# Reading the interface between a minibinder and a HicB-like antitoxin

The target is a protein containing a HicB-like antitoxin domain, and the sequence here may cover just one domain of it. Its binding site combines a helical face rich in charged residues with neighboring strands and loops.

Target sequence: MEYTVILHPAEEGGYWGEVPALEGCFSQGQTVEETISNIREAIESHLIALKEDGKQAPKDQTMVFSHIEI

Starting minibinder, 78 residues: SNYLGEAAIKRALKYLKLFGMKLEDIDEEKLKELREKIYEFVKEEAKKIGPKLSEEEIEETAKIFFKGAKKVIEELLN

All structures here are computed rather than measured, so read every effect on binding as a prediction. Each variant is made from, and compared with, the baseline: the best design so far. Mutations are always in the binder.

## The aromatic patch and the middle of helix 3

What does p.Pro51Met + p.Ala69Val do? Loop residue Pro51 rests on target Trp16, while Ala69 in helix 3 grazes target Ser45.

Prediction: The variant is predicted to bind more tightly and becomes the baseline. Met51 reaches both Trp16 and Phe26 of the target, and Val69 still grazes Ser45. Binder Ile49 gains contact with target Ala10 and Gln28, while binder Arg11 loses a hydrogen bond to target Ser27. Fuller coverage of the aromatic rings may help, though neither mutation is tested alone.

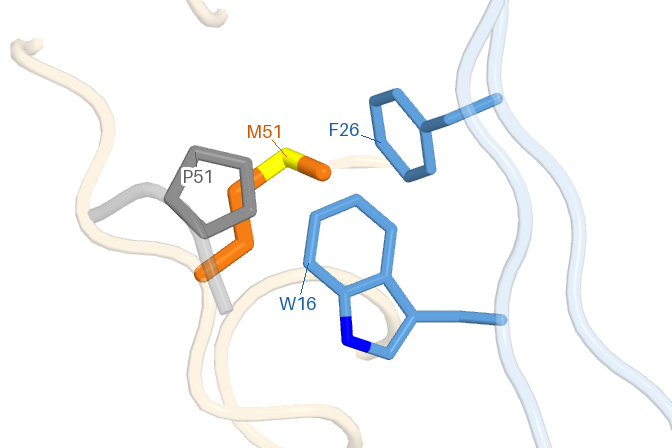
Binder p.Pro51Met, with the old side chain gray, the new one orange, and target Trp16 and Phe26 blue. Dashes in these pictures mark polar contacts in a single prediction; only those that persist from model to model count as bonds in the text.

How does p.Lys48Asn + p.Gly68Gln fare? Lys48 in helix 2 brushes target Glu11 and Glu12; Gly68 in helix 3 lightly meets target Ser45, Ile48 and Ala49.

Prediction: This pair is predicted to bind far more weakly, and no reliable bound arrangement emerges. Glutamine may need room that the target helix does not leave.

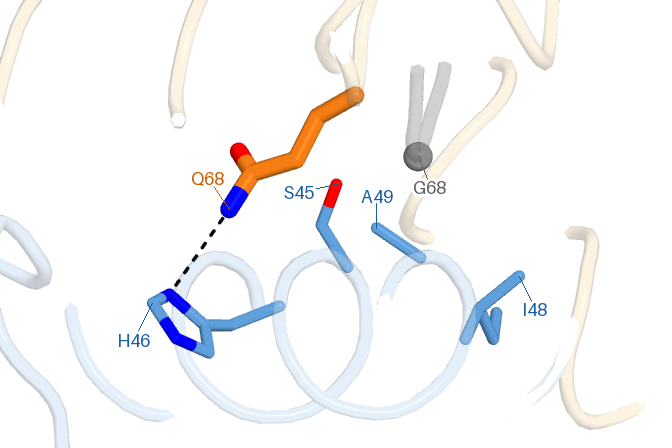
Binder p.Gly68Gln with target Ser45, His46, Ile48 and Ala49.

What if the same lightly touching positions receive p.Lys48Tyr + p.Gly68Leu?

Prediction: Much weaker binding is expected, with the binder's placement uncertain. Both polar and nonpolar replacements fare poorly at 68, suggesting a size limit, although position 48 also changes.

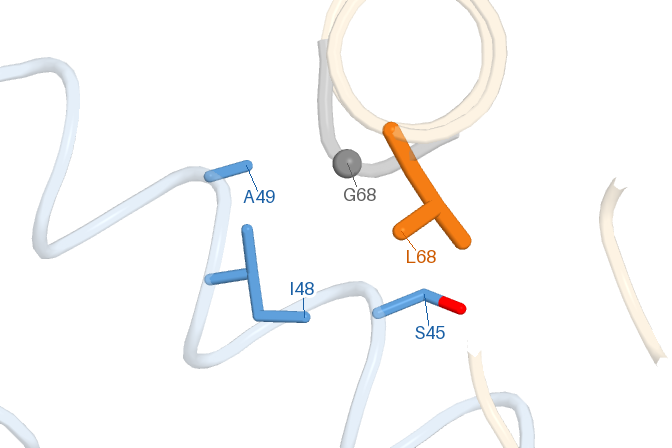
Binder p.Gly68Leu with target Ser45, Ile48 and Ala49.

## Along the target helix

Binder Arg11, in helix 1, lies against target Glu41 and Ala42. What follows from p.Arg11Ala?

Prediction: The binder is predicted to bind far more weakly and cannot be placed with confidence. Alanine probably leaves uncovered a surface that the long arginine spans.

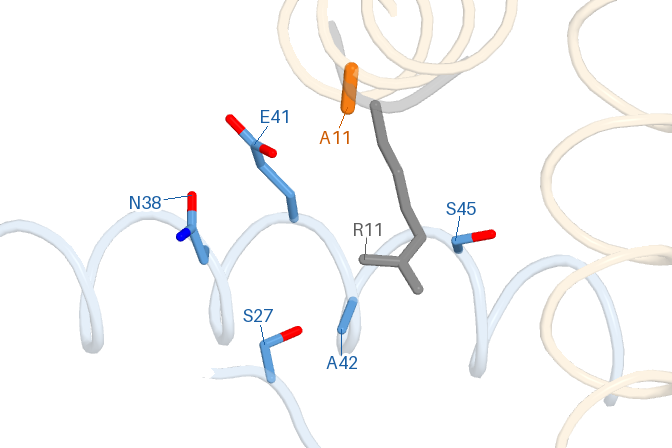
Binder p.Arg11Ala, laid onto the earlier design's pose, with target Ser27, Asn38, Glu41, Ala42 and Ser45.

What about p.Arg11Glu + p.Glu45Asp? This replaces the same arginine and shortens Glu45 in helix 2, which hydrogen-bonds to target Gln28.

Prediction: The variant is predicted to bind more weakly. Asp45 keeps the hydrogen bond. The new Glu11 touches target Glu41 and Ser45, bringing like charges together, and binder Lys10 loses its salt bridge to Glu41. Repulsion is a plausible cause.

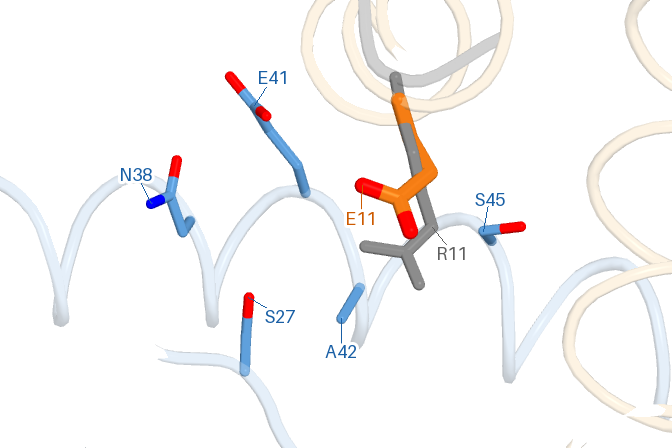
Binder p.Arg11Glu near target Glu41, Ala42 and Ser45.

What does p.Gly68Ile do alone, where glycine skims target Ser45, Ile48 and Ala49?

Prediction: Computed binding falls sharply, leaving no trustworthy pose. This isolates position 68, where having no side chain probably lets the helices approach closely. A residue can matter while making little contact.

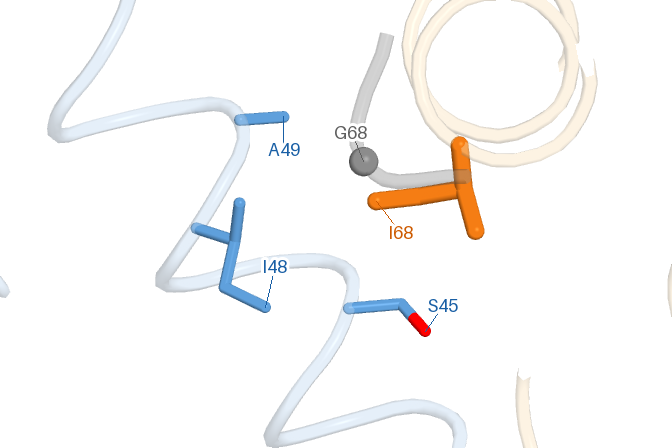
Binder p.Gly68Ile with target Ser45, Ile48 and Ala49.

How does p.Leu4Ile + p.Lys14His compare? Loop residue Leu4 just reaches target Ile48. Lys14 in helix 1 hydrogen-bonds to target Asn38 and forms a salt bridge with Glu41.

Prediction: It is predicted to bind more weakly. Ile4 settles against Ile48, but His14 holds no steady contact, and binder Ala7 loses its backbone hydrogen bond to target Glu44. Shorter and mostly neutral, histidine seems a poor substitute for lysine here.

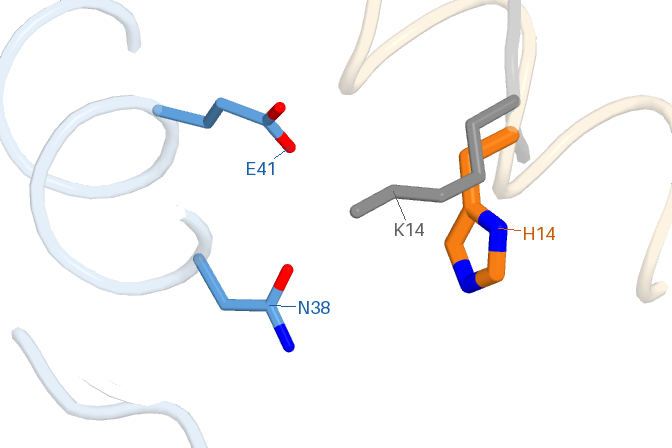
Binder p.Lys14His with target Asn38 and Glu41.

## The strand surface and the acidic helix face

Binder Ile49 in helix 2 contacts target Ala10, Trp16, Phe26 and Gln28, and binder loop residue Leu53 leans on Phe26. What comes of p.Ile49Arg + p.Leu53Gly?

Prediction: Binding is modeled as far weaker, with no dependable complex. Adding charge to a largely nonpolar patch while removing a leucine side chain probably disrupts its packing.

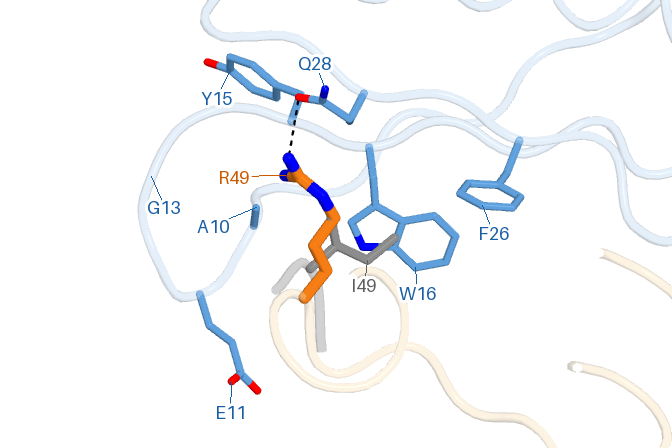
Binder p.Ile49Arg near target Ala10, Trp16, Phe26 and Gln28.

What happens with p.Lys48Ile + p.Lys71Asp? Lys48 brushes target Glu11 and Glu12, while Lys71 in helix 3 lies along target Ile48 and forms a salt bridge with Glu52.

Prediction: The variant is predicted to bind much more weakly, and its pose is unresolved. Aspartate may repel Glu52, though the effect of position 48 cannot be separated.

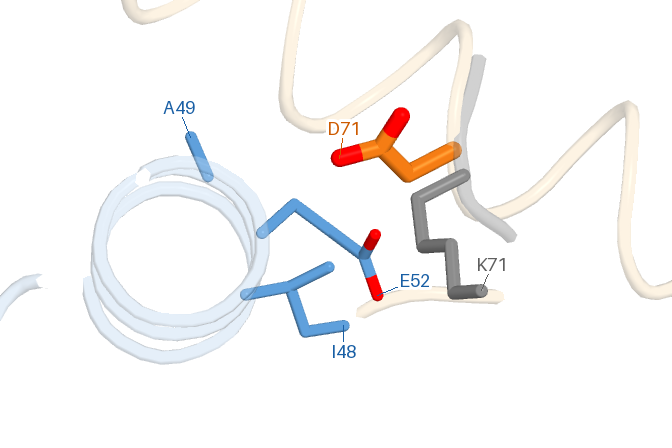
Binder p.Lys71Asp with target Ile48, Ala49 and Glu52.

In helix 1, binder Ala7 touches target Arg40, Glu41 and Glu44, and both Ala7 and Ala8 make backbone hydrogen bonds to Glu44. What does p.Ala7Val + p.Ala8Val change?

Prediction: A large loss of binding is predicted, without a credible placement. Branched valines may crowd this close approach, and they favor helices less than alanines do.

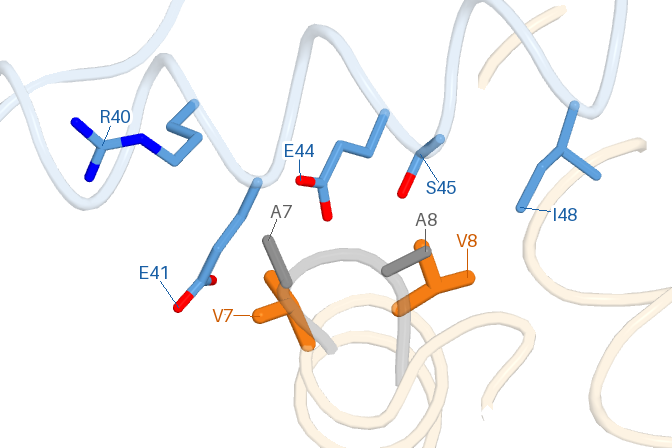
Binder p.Ala7Val + p.Ala8Val with target Arg40, Glu41, Glu44, Ser45 and Ile48.

And p.Lys67His? Lys67 in helix 3 contacts target Ala49, Glu52 and Asp53, forming a salt bridge with Asp53.

Prediction: This variant is predicted to bind far more weakly. His67 retains only the Ala49 contact, suggesting that lysine's reach and charge matter here.

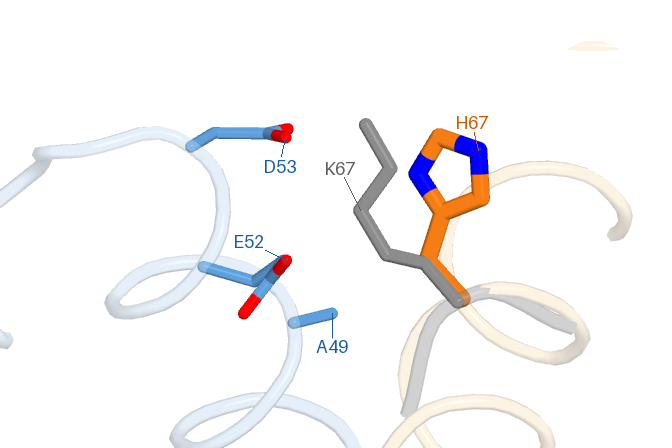
Binder p.Lys67His with target Ala49, Glu52 and Asp53.

How does p.Ile49Asn + p.Ile64Lys fare? Ile49 covers the target's aromatic patch, and Ile64 in helix 3 rests on target His46.

Prediction: Expected binding drops steeply. Asn49 keeps target Ala10 and Trp16 but loses Phe26 and Gln28, and binder Glu45 loses its hydrogen bond to Gln28. Lys64 touches target His46 and Leu50 but sits near target Lys55. Lost packing and repulsion could both contribute.

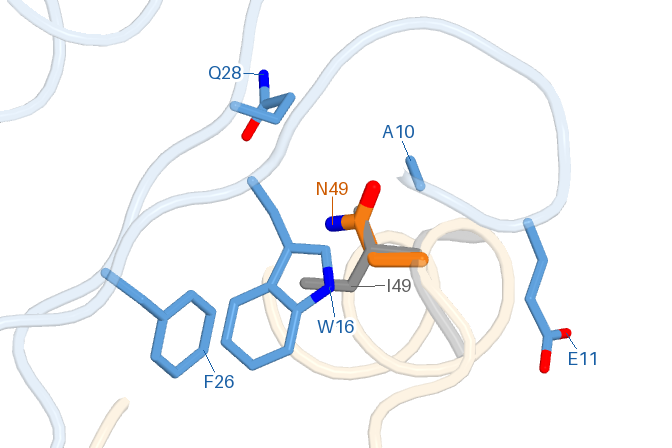
Binder p.Ile49Asn near target Ala10, Trp16, Phe26 and Gln28.

What does p.Lys71Leu do, given the lysine's contact with target Ile48 and salt bridge to Glu52?

Prediction: The binder is predicted to bind more weakly. Leu71 touches both residues but cannot form the bridge, so charge appears to add something beyond packing.

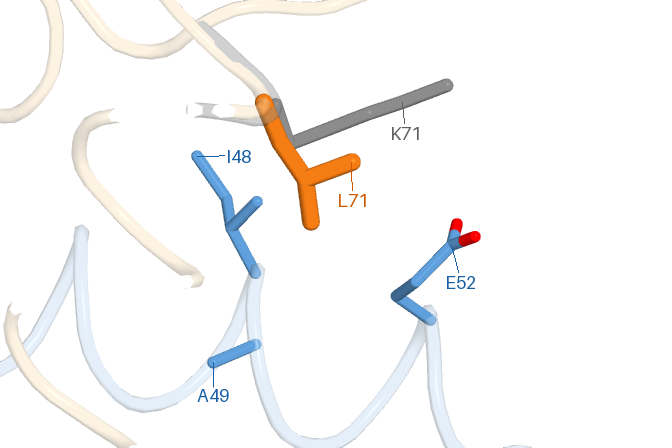
Binder p.Lys71Leu with target Ile48, Ala49 and Glu52.

## Around target Phe26

Binder Glu45 hydrogen-bonds to target Gln28. What follows from p.Glu45Met?

Prediction: Predicted binding is about the same, so the baseline stays. Met45 lies across target Phe26, Ser27 and Gln28, perhaps trading the hydrogen bond for packing of similar value.

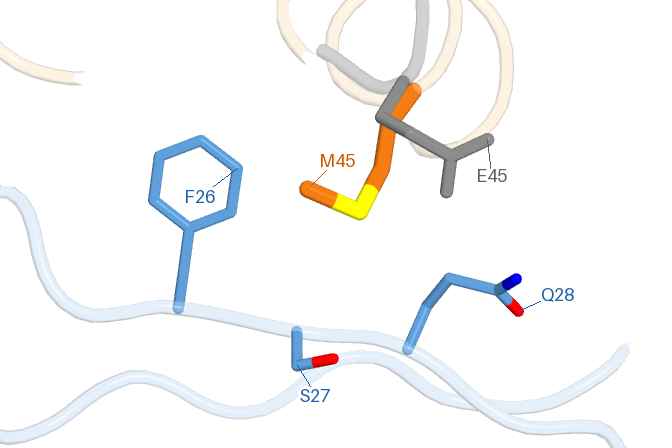
Binder p.Glu45Met with target Phe26, Ser27 and Gln28.

What about p.Phe65Arg in helix 3, where the baseline's phenylalanine has only glancing contact with target Ser45?

Prediction: The variant is predicted to bind more tightly and becomes the baseline. Arg65 hydrogen-bonds to the backbone of target Phe26, a likely source of the gain, since phenylalanine's ring cannot donate such a bond. Binder Glu45 exchanges its Gln28 hydrogen bond for contact with Phe26. At target Glu41, binder Lys14 adds packing while binder Lys10 loses its salt bridge.

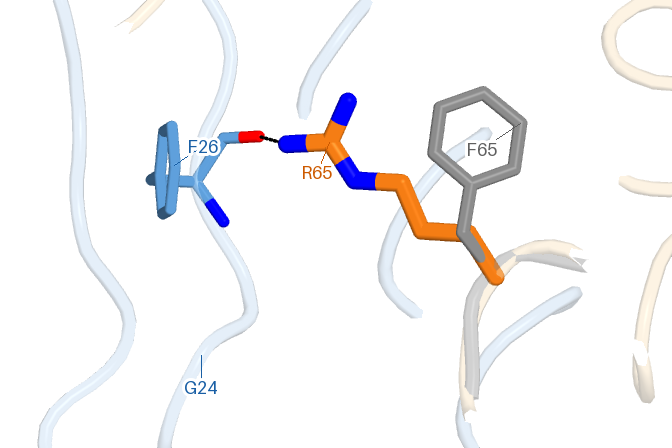
Binder p.Phe65Arg with target Gly24 and Phe26.

How does p.Ile49Leu + p.Thr61Met compare? Ile49 meets target Ala10, Trp16, Phe26 and Gln28; Thr61 in helix 3 meets target Gly24 and Phe26.

Prediction: Weaker binding is predicted. Met61 keeps threonine's partners, but Leu49 loses Ala10 and Gln28, and binder Leu53 leaves Phe26. Isoleucine's shape may matter as well as its nonpolar character, though methionine could share the blame.

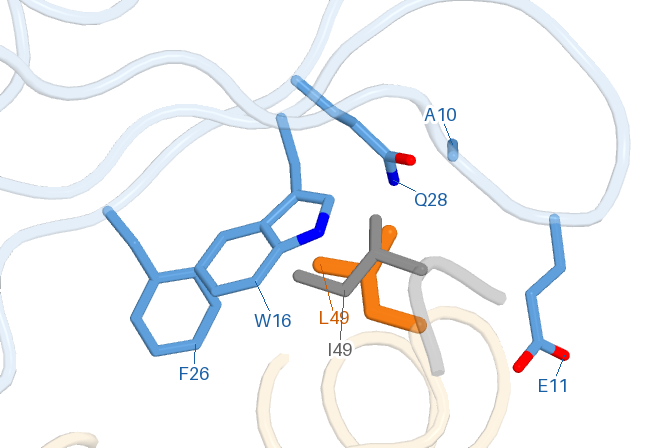
Binder p.Ile49Leu near target Ala10, Trp16, Phe26 and Gln28.

## Across the helix and strands

What happens with p.Ala8Phe + p.Arg11Gly? Ala8 sits against target Glu44, and Arg11 against target Glu41 and Ala42.

Prediction: The pair is predicted to bind far more weakly, with no convincing bound structure. Phenylalanine may crowd Glu44, while glycine removes a side chain and may loosen helix 1.

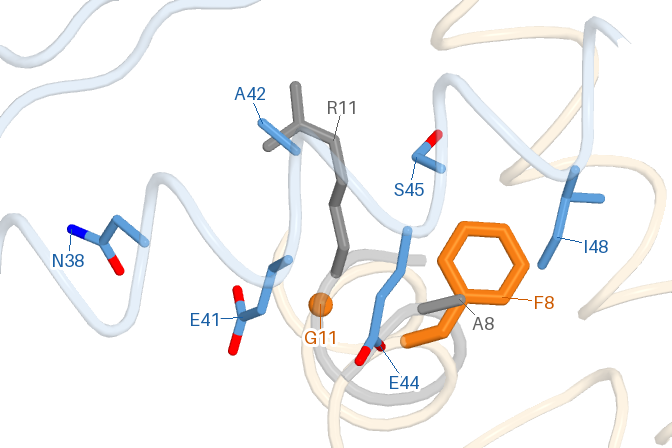
Binder p.Ala8Phe + p.Arg11Gly near target Glu41, Ala42, Glu44 and Ser45.

What does p.Ile49Asn + p.Gly68Ile do, changing both the contact with the aromatic patch and the close approach to the target helix?

Prediction: Modeled binding is much weaker and the pose uncertain. The mutation at 68 already has a large effect alone, so this says little about Asn49.

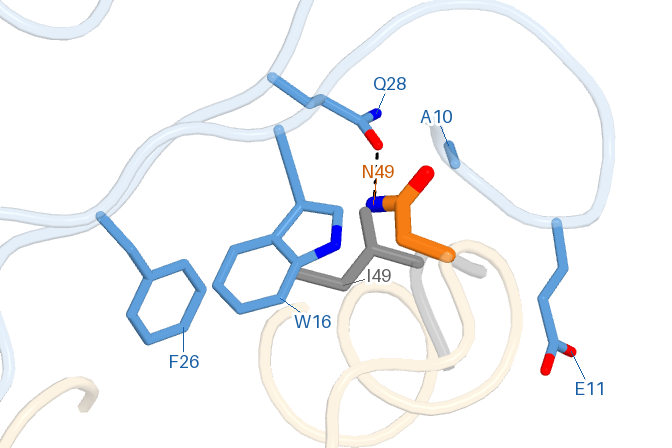
Binder p.Ile49Asn with target Ala10, Glu11, Trp16, Phe26 and Gln28.

How does p.Arg11Tyr + p.Thr61Val fare? Arg11 contacts target Glu41 and Ala42, and Thr61 contacts target Gly24 and Phe26.

Prediction: This variant is predicted to bind more tightly, and both mutations are kept. Tyr11 retains arginine's partners and adds target Ser45, while Val61 retains threonine's. Binder Lys14 loses packing against Glu41 but keeps its salt bridge. A broad ring on the helix, a nonpolar valine beside Phe26, or both may explain the gain.

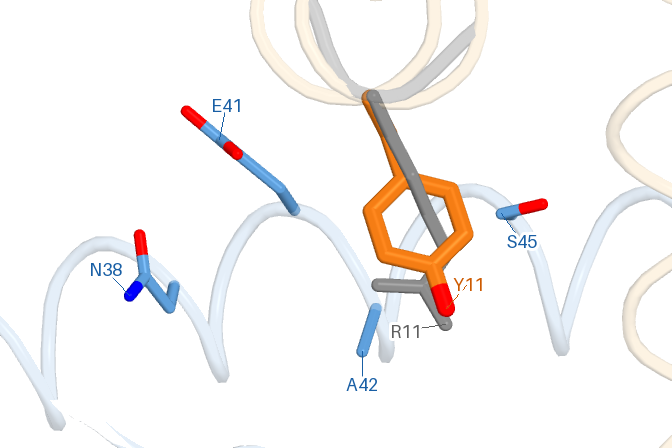
Binder p.Arg11Tyr with target Asn38, Glu41, Ala42 and Ser45.

## The whole interface

The best design carries p.Arg11Tyr + p.Pro51Met + p.Thr61Val + p.Phe65Arg + p.Ala69Val. It is predicted to bind far more tightly than the starting design, and its interface is modeled with confidence.

Final sequence: SNYLGEAAIKYALKYLKLFGMKLEDIDEEKLKELREKIYEFVKEEAKKIGMKLSEEEIEEVAKIRFKGVKKVIEELLN

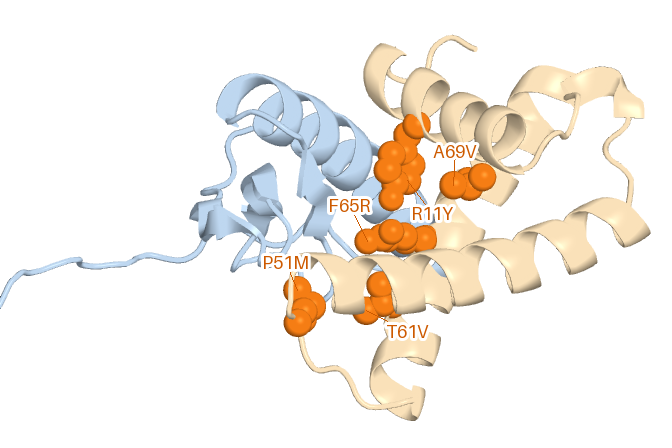
The final complex, with the target pale blue, the binder pale orange, and side chains that differ from the start as orange spheres.

Around target Trp16 and Phe26, the predictions favor nonpolar cover from binder Ile49, Met51, Leu53 and Val61, although the evidence comes from paired mutations. They also favor Arg65 as a hydrogen-bond donor to the target backbone. Nearby binder position 45 accepts either glutamate or methionine.

Along the target helix, they favor binder lysines at 14, 67 and 71, facing target Glu41, Asp53 and Glu52 respectively. Binder position 11 appears to want a large side chain, which need not be charged. The close approaches suit small binder residues: glycine at 68 and probably alanines at 7 and 8.

The predictions argue against bulk at those close approaches, a tiny residue at 11, polar or charged replacements at 49, and acidic side chains opposite the glutamates of the target helix.